User: The target is a MoaD/ThiS family protein from Nitrososphaerota, possibly a single domain: MRVELIGYLKAEAGSEYVEVKVGGGVGLVEALKMLPEKVRKHVIDEETGKPVSGLLILVNGSEVKLSQVYGVKVNEDDIITLIPAIHGGYER

The starting minibinder is: MEIYEIFKNEDAAYIIYRDKDGILYIDFFYKGNVVRIKIGKGEYTIAPYLVNGYYIFKIEPEDSDNTYFIVIDEDMNVKYITDMSELLKLIQ

Predicted structure:
């Protein structure tokens, strides 16, 4: 499974994408938890185990809303695109 | 007026607010210029993104499935996008 990294995720990973080995298919959230820590910490909320608020997730170019992520399975052929929201990490 | 969010970095700022009539707006500031974007009276979830120099606001009305994206380029041109494939062309 290829995970395309947009915005600051690309800078954090040092790559435009990462490969994740999911075998015969897994839940989308489970697959996201397999990301390298330097990316995963911005994608999965460690306290809740859920995708971070505002994360835009595409599976093969189609949006998967955060309310729907637990009903989605992904396989080795899938292309996932992750676009992080701007957090108030600058000034407020 | 009711302010929901203020954001600023080195280049840009925006403010999300309602006026006295309950109309939601985004004022976007860049290089001494401002554009005011009218959203509407309803309840919305708004998520901000910065991708390839574009400021993007995902607008999700709470009372419908009519999600759309507001895209602001470096020249302060504002574009409304409802199709994910069109959005992907901007961020590739």
């Amino acid at each position: 499974m290829r995970v395309e990294l947009i915005g600051y995720l690309k800078a954090e990973a040092g790559s435009e994408y990462v490969e994740v080995k999911v075998g015969g298919g897994v839940g989308l959230v489970e697959a996201l938890k397999m990301l390298p820590e330097k990316v995963r910490k911005h994608v999965i909320d460690e306290e809740t185990g859920k995708p971070v608020s505002g994360l835009l997730i595409l599976v093969n170019g189609s949006e998967v809303k955060l309310s729907q992520v637990y009903g989605v399975k992904v396989n080795e052929d899938d292309i996932i695109t992750l676009i992080p929201a701007i957090h108030g990490g600058y000034e407020r | 007026m009711e302010i929901y969010e203020i954001f600023k970095n080195e280049d840009a700022a925006y403010i999300i607010y309602r006026d006295k009539d309950g109309i939601l707006y985004i004022d976007f500031f860049y290089k001494g210029n401002v554009v005011r974007i009218k959203i509407g009276k309803g309840e919305y979830t708004i998520a901000p993104y910065l991708v390839n120099g574009y400021y993007i606001f995902k607008i999700e009305p709470e009372d419908s499935d009519n999600t759309y994206f507001i895209v602001i380029d470096e020249d302060m041109n504002v574009k409304y996008i409802t199709d994910m494939s069109e959005l992907l062309k901007l961020i590739q």

Where do they meet?

Expert: The site combines target strand residues L56, L58 and I83 with loops carrying I6, G54, G61, E63, K65 and the stretch from P84 onward. All structures and binding effects here are computed, not measured.

User: Binder V51 rests against target I6, while binder L87 has no steady contact. How does V51->G + L87->W affect recognition?

Expert: Predicted recognition suffers greatly, and no reliable binding arrangement emerges. Glycine removes a hydrophobic contact and may loosen the strand, while tryptophan may crowd the binder's helix. Either could be responsible.

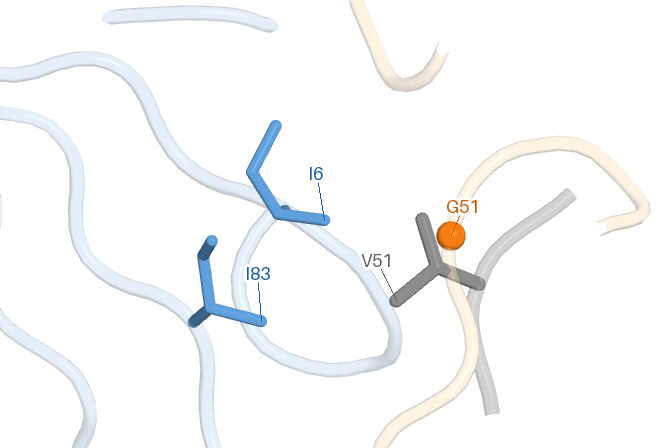
V51->G near target I6 and I83, with the old side chain gray, the new one orange and target residues blue. In every panel, a dashed line is a polar contact in that particular model; the description keeps to bonds found in a majority of the models.

User: Binder N9 has no stable contact, and K58 forms a salt bridge with target E63. Would N9->S + K58->L be preferred?

Expert: No, the starting design is predicted to bind better. Neither new residue holds on to the target. Leucine cannot pair with a carboxylate, so the lost bridge is the likely cost.

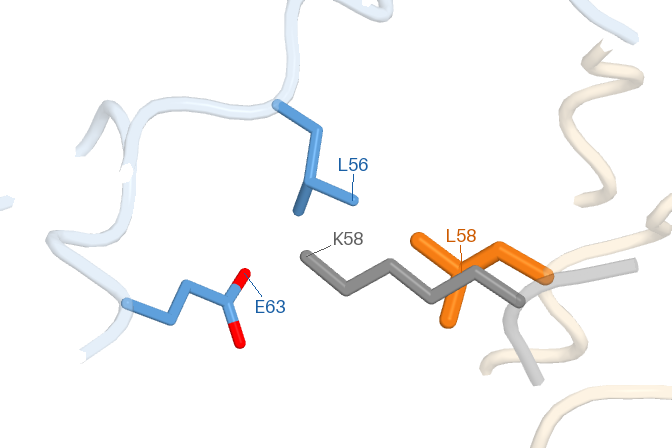
K58->L near target L56 and E63.

User: Binder L88, on the helix, lies against target L58 and G61. Would you keep or drop N9->S + L88->V?

Expert: Either way; predicted binding hardly shifts. The shorter valine retains only target G61, apparently enough. S9 again makes no steady contact, and its harmlessness here points to K58->L as the earlier problem.

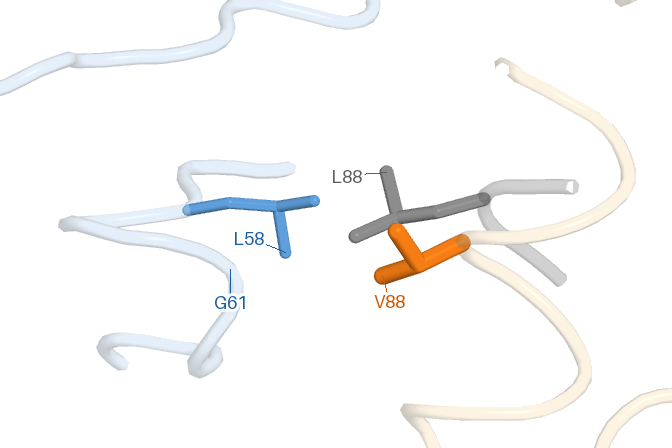
L88->V beside target L58 and G61.

User: Binder I6 has no lasting contact, and L50 meets target I86. Is weaker binding predicted for I6->V + L50->F?

Expert: No, comparable binding is predicted. F50 only grazes target I86, while binder T67 gains a hydrogen bond to target K65. The larger ring seems to offer no advantage.

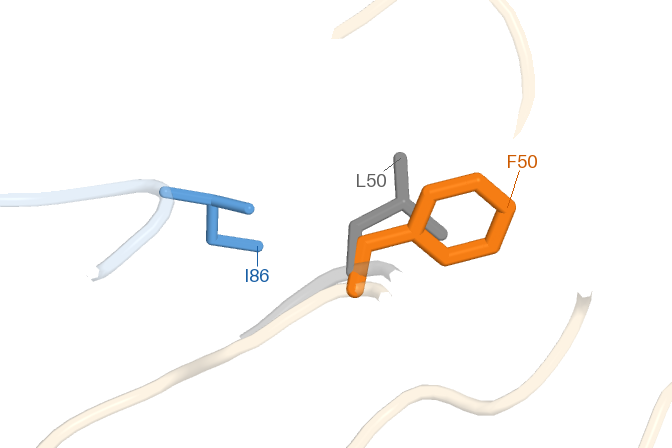
L50->F beside target I86.

User: Binder Y49 hydrogen-bonds to the backbone of target G54 and nestles against target L56, I83, P84 and A85. Binder D65 has no steady partner. With Y49->A + D65->K, would predicted binding suffer?

Expert: Yes, severely, according to the prediction, which finds no convincing placement. Alanine can neither fill that hydrophobic patch nor replace the hydroxyl. That is the likelier cause, though the charge reversal may contribute.

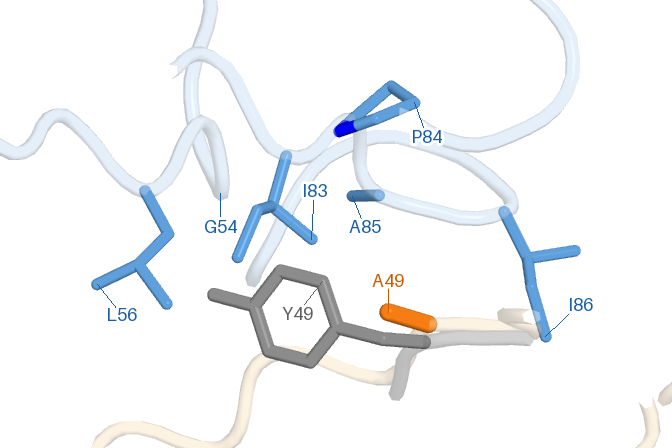
Y49->A among target G54, L56 and I83 to I86.

User: Binder K8 makes no steady contact, and L50 touches target I86. Quick sanity check on K8->L + L50->E: gain, loss, or wash?

Expert: A predicted wash. E50 still meets target I86, presumably through its methylene groups, so this position seems to tolerate charge. Binder L24 picks up target Y90, while binder L88 loses target G61.

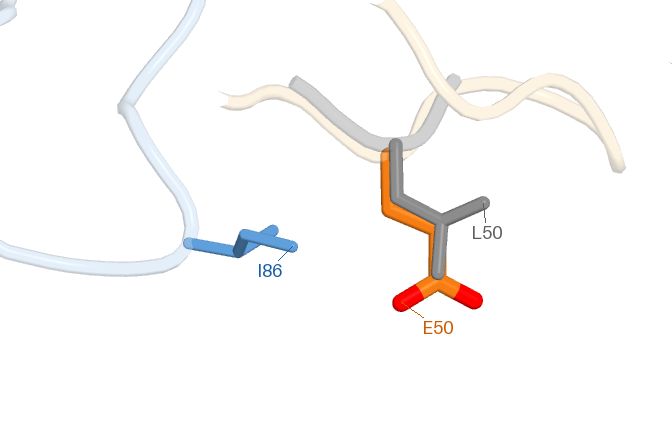
L50->E beside target I86.

User: Binder F69 just brushes target L56, part of the patch under Y49. What does Y49->H + F69->Y do to recognition?

Expert: Computed recognition falls sharply, leaving the complex uncertain. Histidine is aromatic but smaller and more polar, so it may cover the patch poorly. The added hydroxyl at binder position 69 could also interfere.

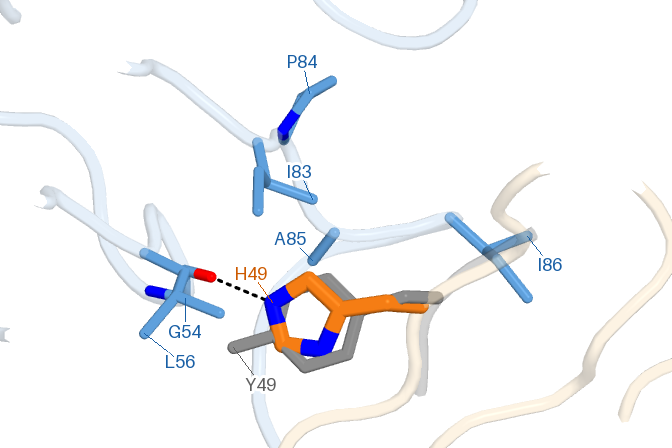
Y49->H among target G54, L56 and I83 to I86.

User: Would Y49->T + L88->Y be preferred, changing the binder's contacts around target I83 and at target L58 and G61?

Expert: No, the best design so far is predicted to bind far better. The variant finds no dependable fit. Threonine is probably too short to span the patch or bring its hydroxyl to target G54, although both contacts change together.

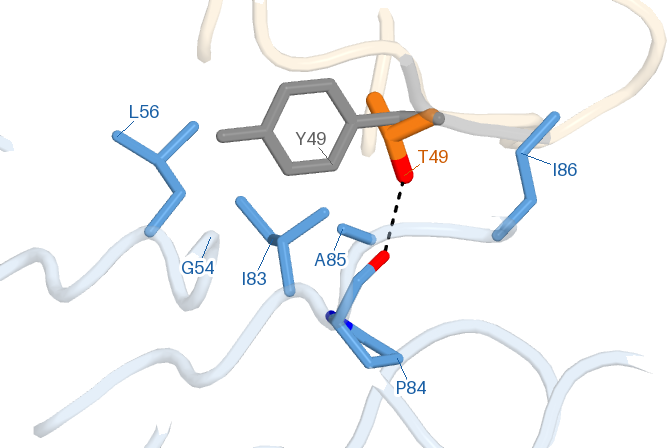
Y49->T among target G54, L56 and I83 to I86.

User: Binder P48 touches target I86 and shares a backbone hydrogen bond with it, while L87 has no steady partner. Keep or drop P48->R + L87->A?

Expert: Drop it; predicted binding suffers. R48 retains both interactions and adds a hydrogen bond to the backbone of target Y90, but the binder shifts. Its M84 and L88 exchange target E63 and G61 for target L56 and I83. The repositioning may outweigh the extra bond, and either substitution could cause it.

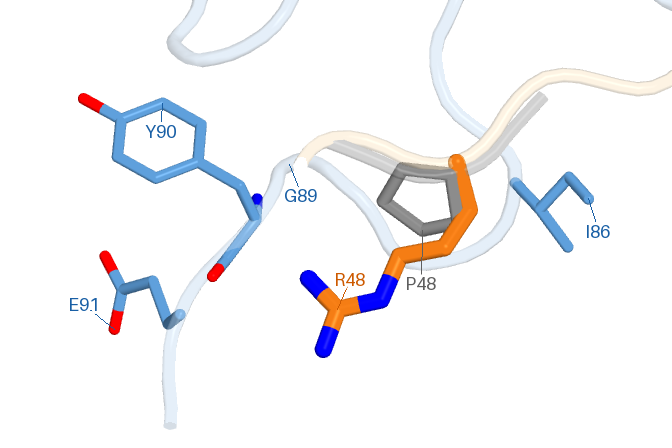
P48->R near target I86, G89, Y90 and E91.

User: Is weaker binding expected from I6->V + L50->A, which shrinks the contact-free binder I6 and the leucine against target I86?

Expert: No, similar binding is expected. Even alanine reaches target I86, and binder E5 gains contact with target Y90. Position 50 apparently needs little bulk.

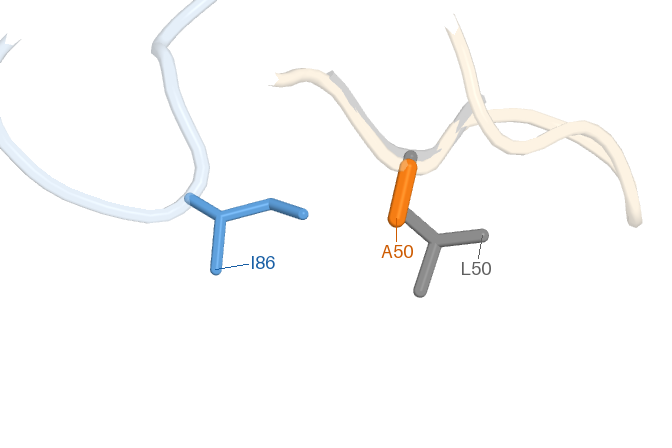
L50->A beside target I86.

User: If Y49->I + L87->N were made, replacing the ring on target L56 and I83 and a leucine with no steady contact, would modelled binding suffer?

Expert: Yes, the predicted loss is large, with no trustworthy docking. Isoleucine is hydrophobic but lacks tyrosine's reach and hydrogen bond. Asparagine might also unsettle the binder's helix.

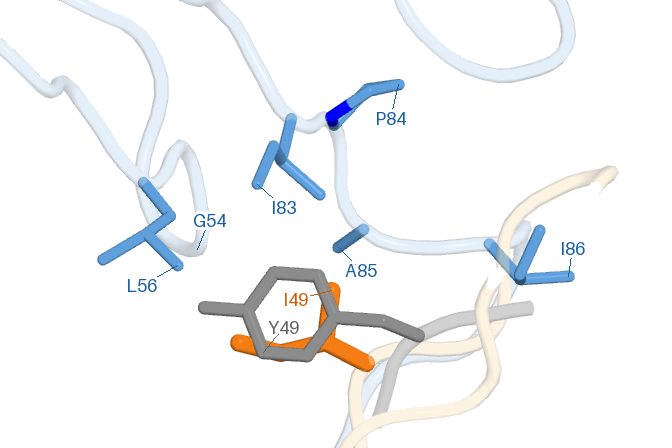
Y49->I among target G54, L56 and I83 to I86.

User: Binder Y49 presses on target L56, and F69 skims it. Is Y49->V + F69->W a gain, loss, or wash?

Expert: A heavy predicted loss, without a well-defined complex. Short, branched valine probably leaves the patch underfilled, and the larger neighbouring ring evidently does not compensate.

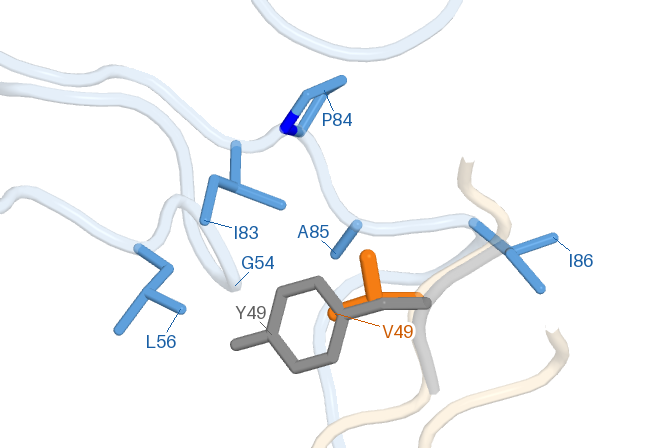
Y49->V among target G54, L56 and I83 to I86.

User: How does Y49->M + L88->Y affect recognition, replacing the tyrosine bonded to target G54 and the leucine on target L58 and G61?

Expert: Predicted recognition suffers. M49 retains target L56 and I83 but loses G54, P84 and A85. Binder Y88 touches target L58 and T81 and hydrogen-bonds to target E4. The drop is smaller than with Y49->T + L88->Y, suggesting that methionine's long hydrophobic chain partly stands in for the ring.

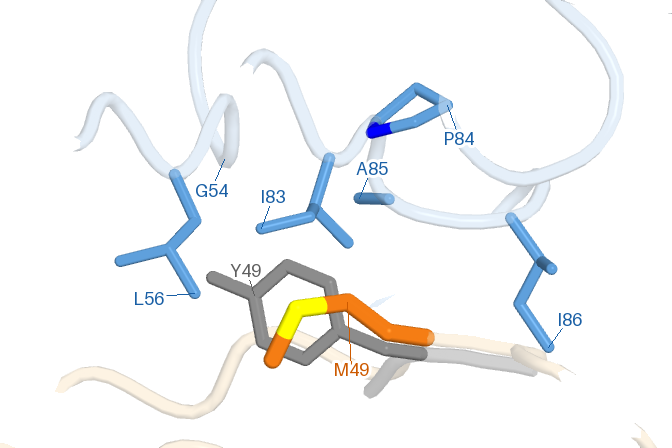
Y49->M among target G54, L56 and I83 to I86.

User: Binder F7 leans on target I86, and V51 on target I6. Would F7->Q + V51->N be preferred?

Expert: No, the best design so far has better predicted binding. Q7 moves to target H87, N51 hydrogen-bonds to the backbone of target G7, and binder L88 loses target G61. These polar replacements probably fail to repay the lost packing on both isoleucines, though their shares are unclear.

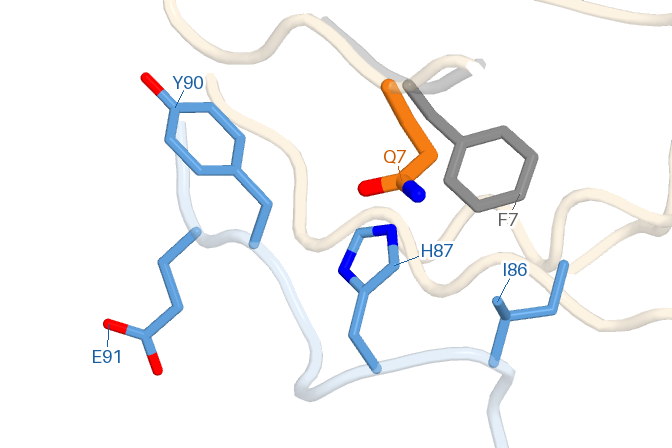
F7->Q near target I86, H87, Y90 and E91.

User: Binder F7 and P48 both touch target I86, with P48 also bonded to its backbone. Keep or drop F7->W + P48->A?

Expert: Keep it; predicted binding improves, making this the best design so far. Both positions retain their interactions with target I86, although binder Y55 loses its own. The contacts do not explain the gain. Tryptophan may cover more surface, or alanine, which unlike proline has a backbone NH, may suit strand pairing better.

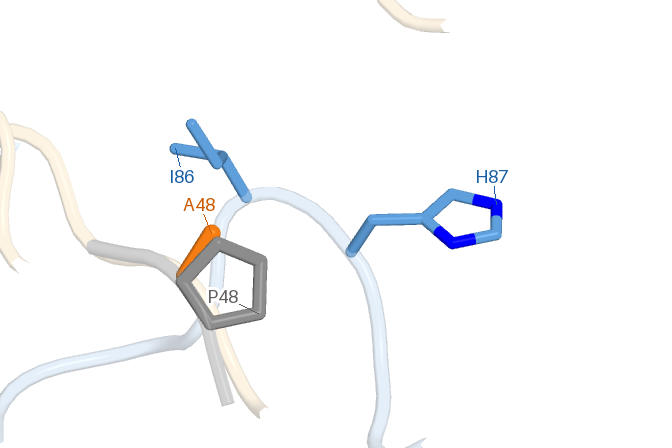
P48->A beside target I86 and H87.

User: Binder A47 only grazes target G54, H87 and G89, as T67 does target K65. Is weaker binding predicted on adding A47->V + T67->D?

Expert: No, better binding is predicted, and both carry forward alongside W7 and A48. V47 settles against target G54 and A85, and D67 forms a salt bridge with target K65. Binder W7 adds target H87, and binder Y55 regains target I86. Snugger packing and complementary charge are both plausible reasons, but cannot be separated.

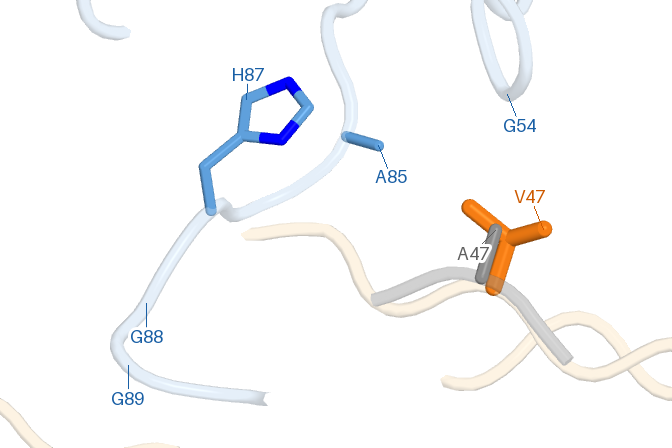
A47->V near target G54, A85 and H87 to G89.

User: Binder Y49 still covers the patch around target I83, and L88 meets target L58 and G61. With Y49->E + L88->I, would computed binding suffer?

Expert: Yes, it is predicted to fall far below the best design so far, with no credible bound structure. Glutamate brings charge to a hydrophobic patch and cannot normally donate tyrosine's hydrogen bond. It is the likelier culprit, since valine was tolerated at position 88.

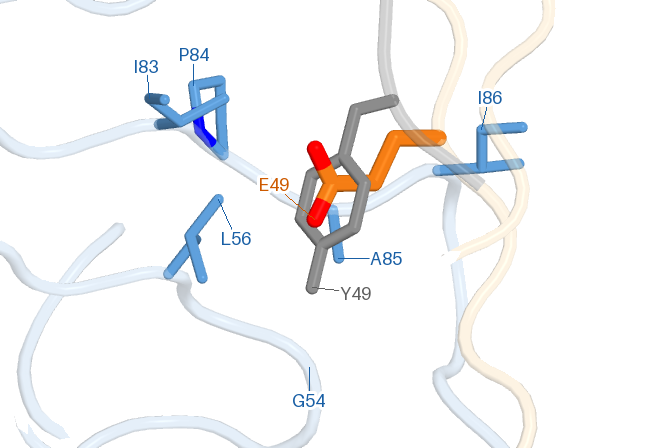
Y49->E among target G54, L56 and I83 to I86.

User: Binder E5 rests on target Y90, and T82 has no steady contact. Is E5->D + T82->K a gain, loss, or wash?

Expert: A wash in the prediction, so neither is retained. D5 trades target Y90 for a hydrogen bond to target H87, perhaps an even exchange. K82 finds no lasting partner, and binder M84 adds target L56.

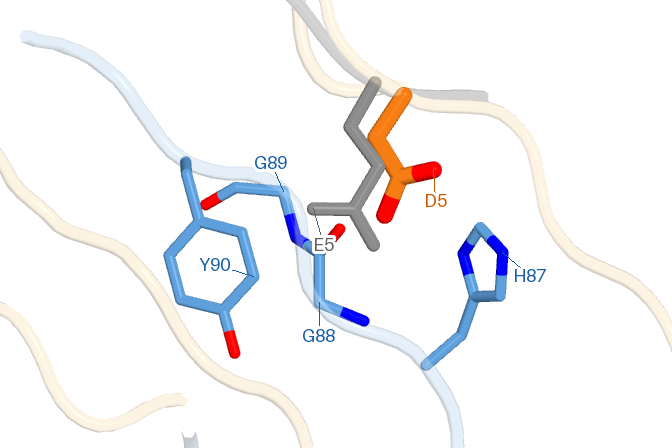
E5->D near target H87 to Y90.

User: Which design comes out best overall?

Expert: The one carrying F7->W + A47->V + P48->A + T67->D, with a confidently modelled interface and better predicted binding than the start: MEIYEIWKNEDAAYIIYRDKDGILYIDFFYKGNVVRIKIGKGEYTIVAYLVNGYYIFKIEPEDSDNDYFIVIDEDMNVKYITDMSELLKLIQ

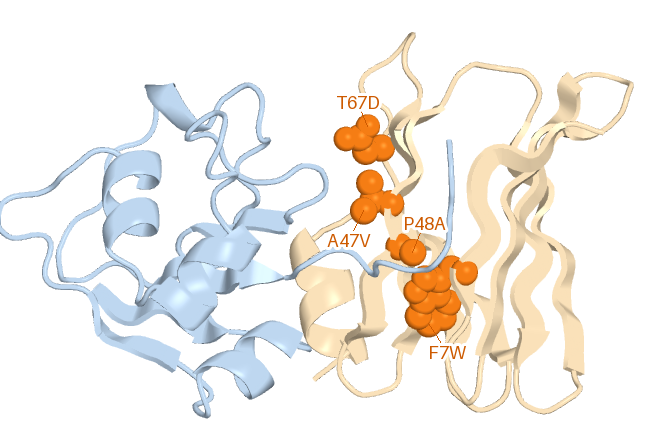
The whole final complex, with the target pale blue, the binder pale orange and the changed side chains as orange spheres.

User: What does this target want from a binder?

Expert: The predictions favor a binder strand that pairs with the backbone of target I86 and places tyrosine at position 49, covering target L56, I83, P84 and A85 while hydrogen-bonding to target G54. Every variant replacing that tyrosine fares worse, methionine least so, though each also carries another substitution.

Nearby, they favor binder V47 against target G54 and A85, a small A48, and aromatic W7 on target I86 and H87, with these gains seen only in paired substitutions. Hydrophobic binder V51 suits target I6, while binder M84 and L88 cover target L58. Charges should be complementary, with binder K58 facing target E63 and binder D67 facing target K65.

Binder position 50 tolerates varied side chains, and position 88 accepts valine. The predictions argue against short or charged residues at 49, losing the positive charge at 58, and trading hydrophobic packing at 7 and 51 for polar contacts.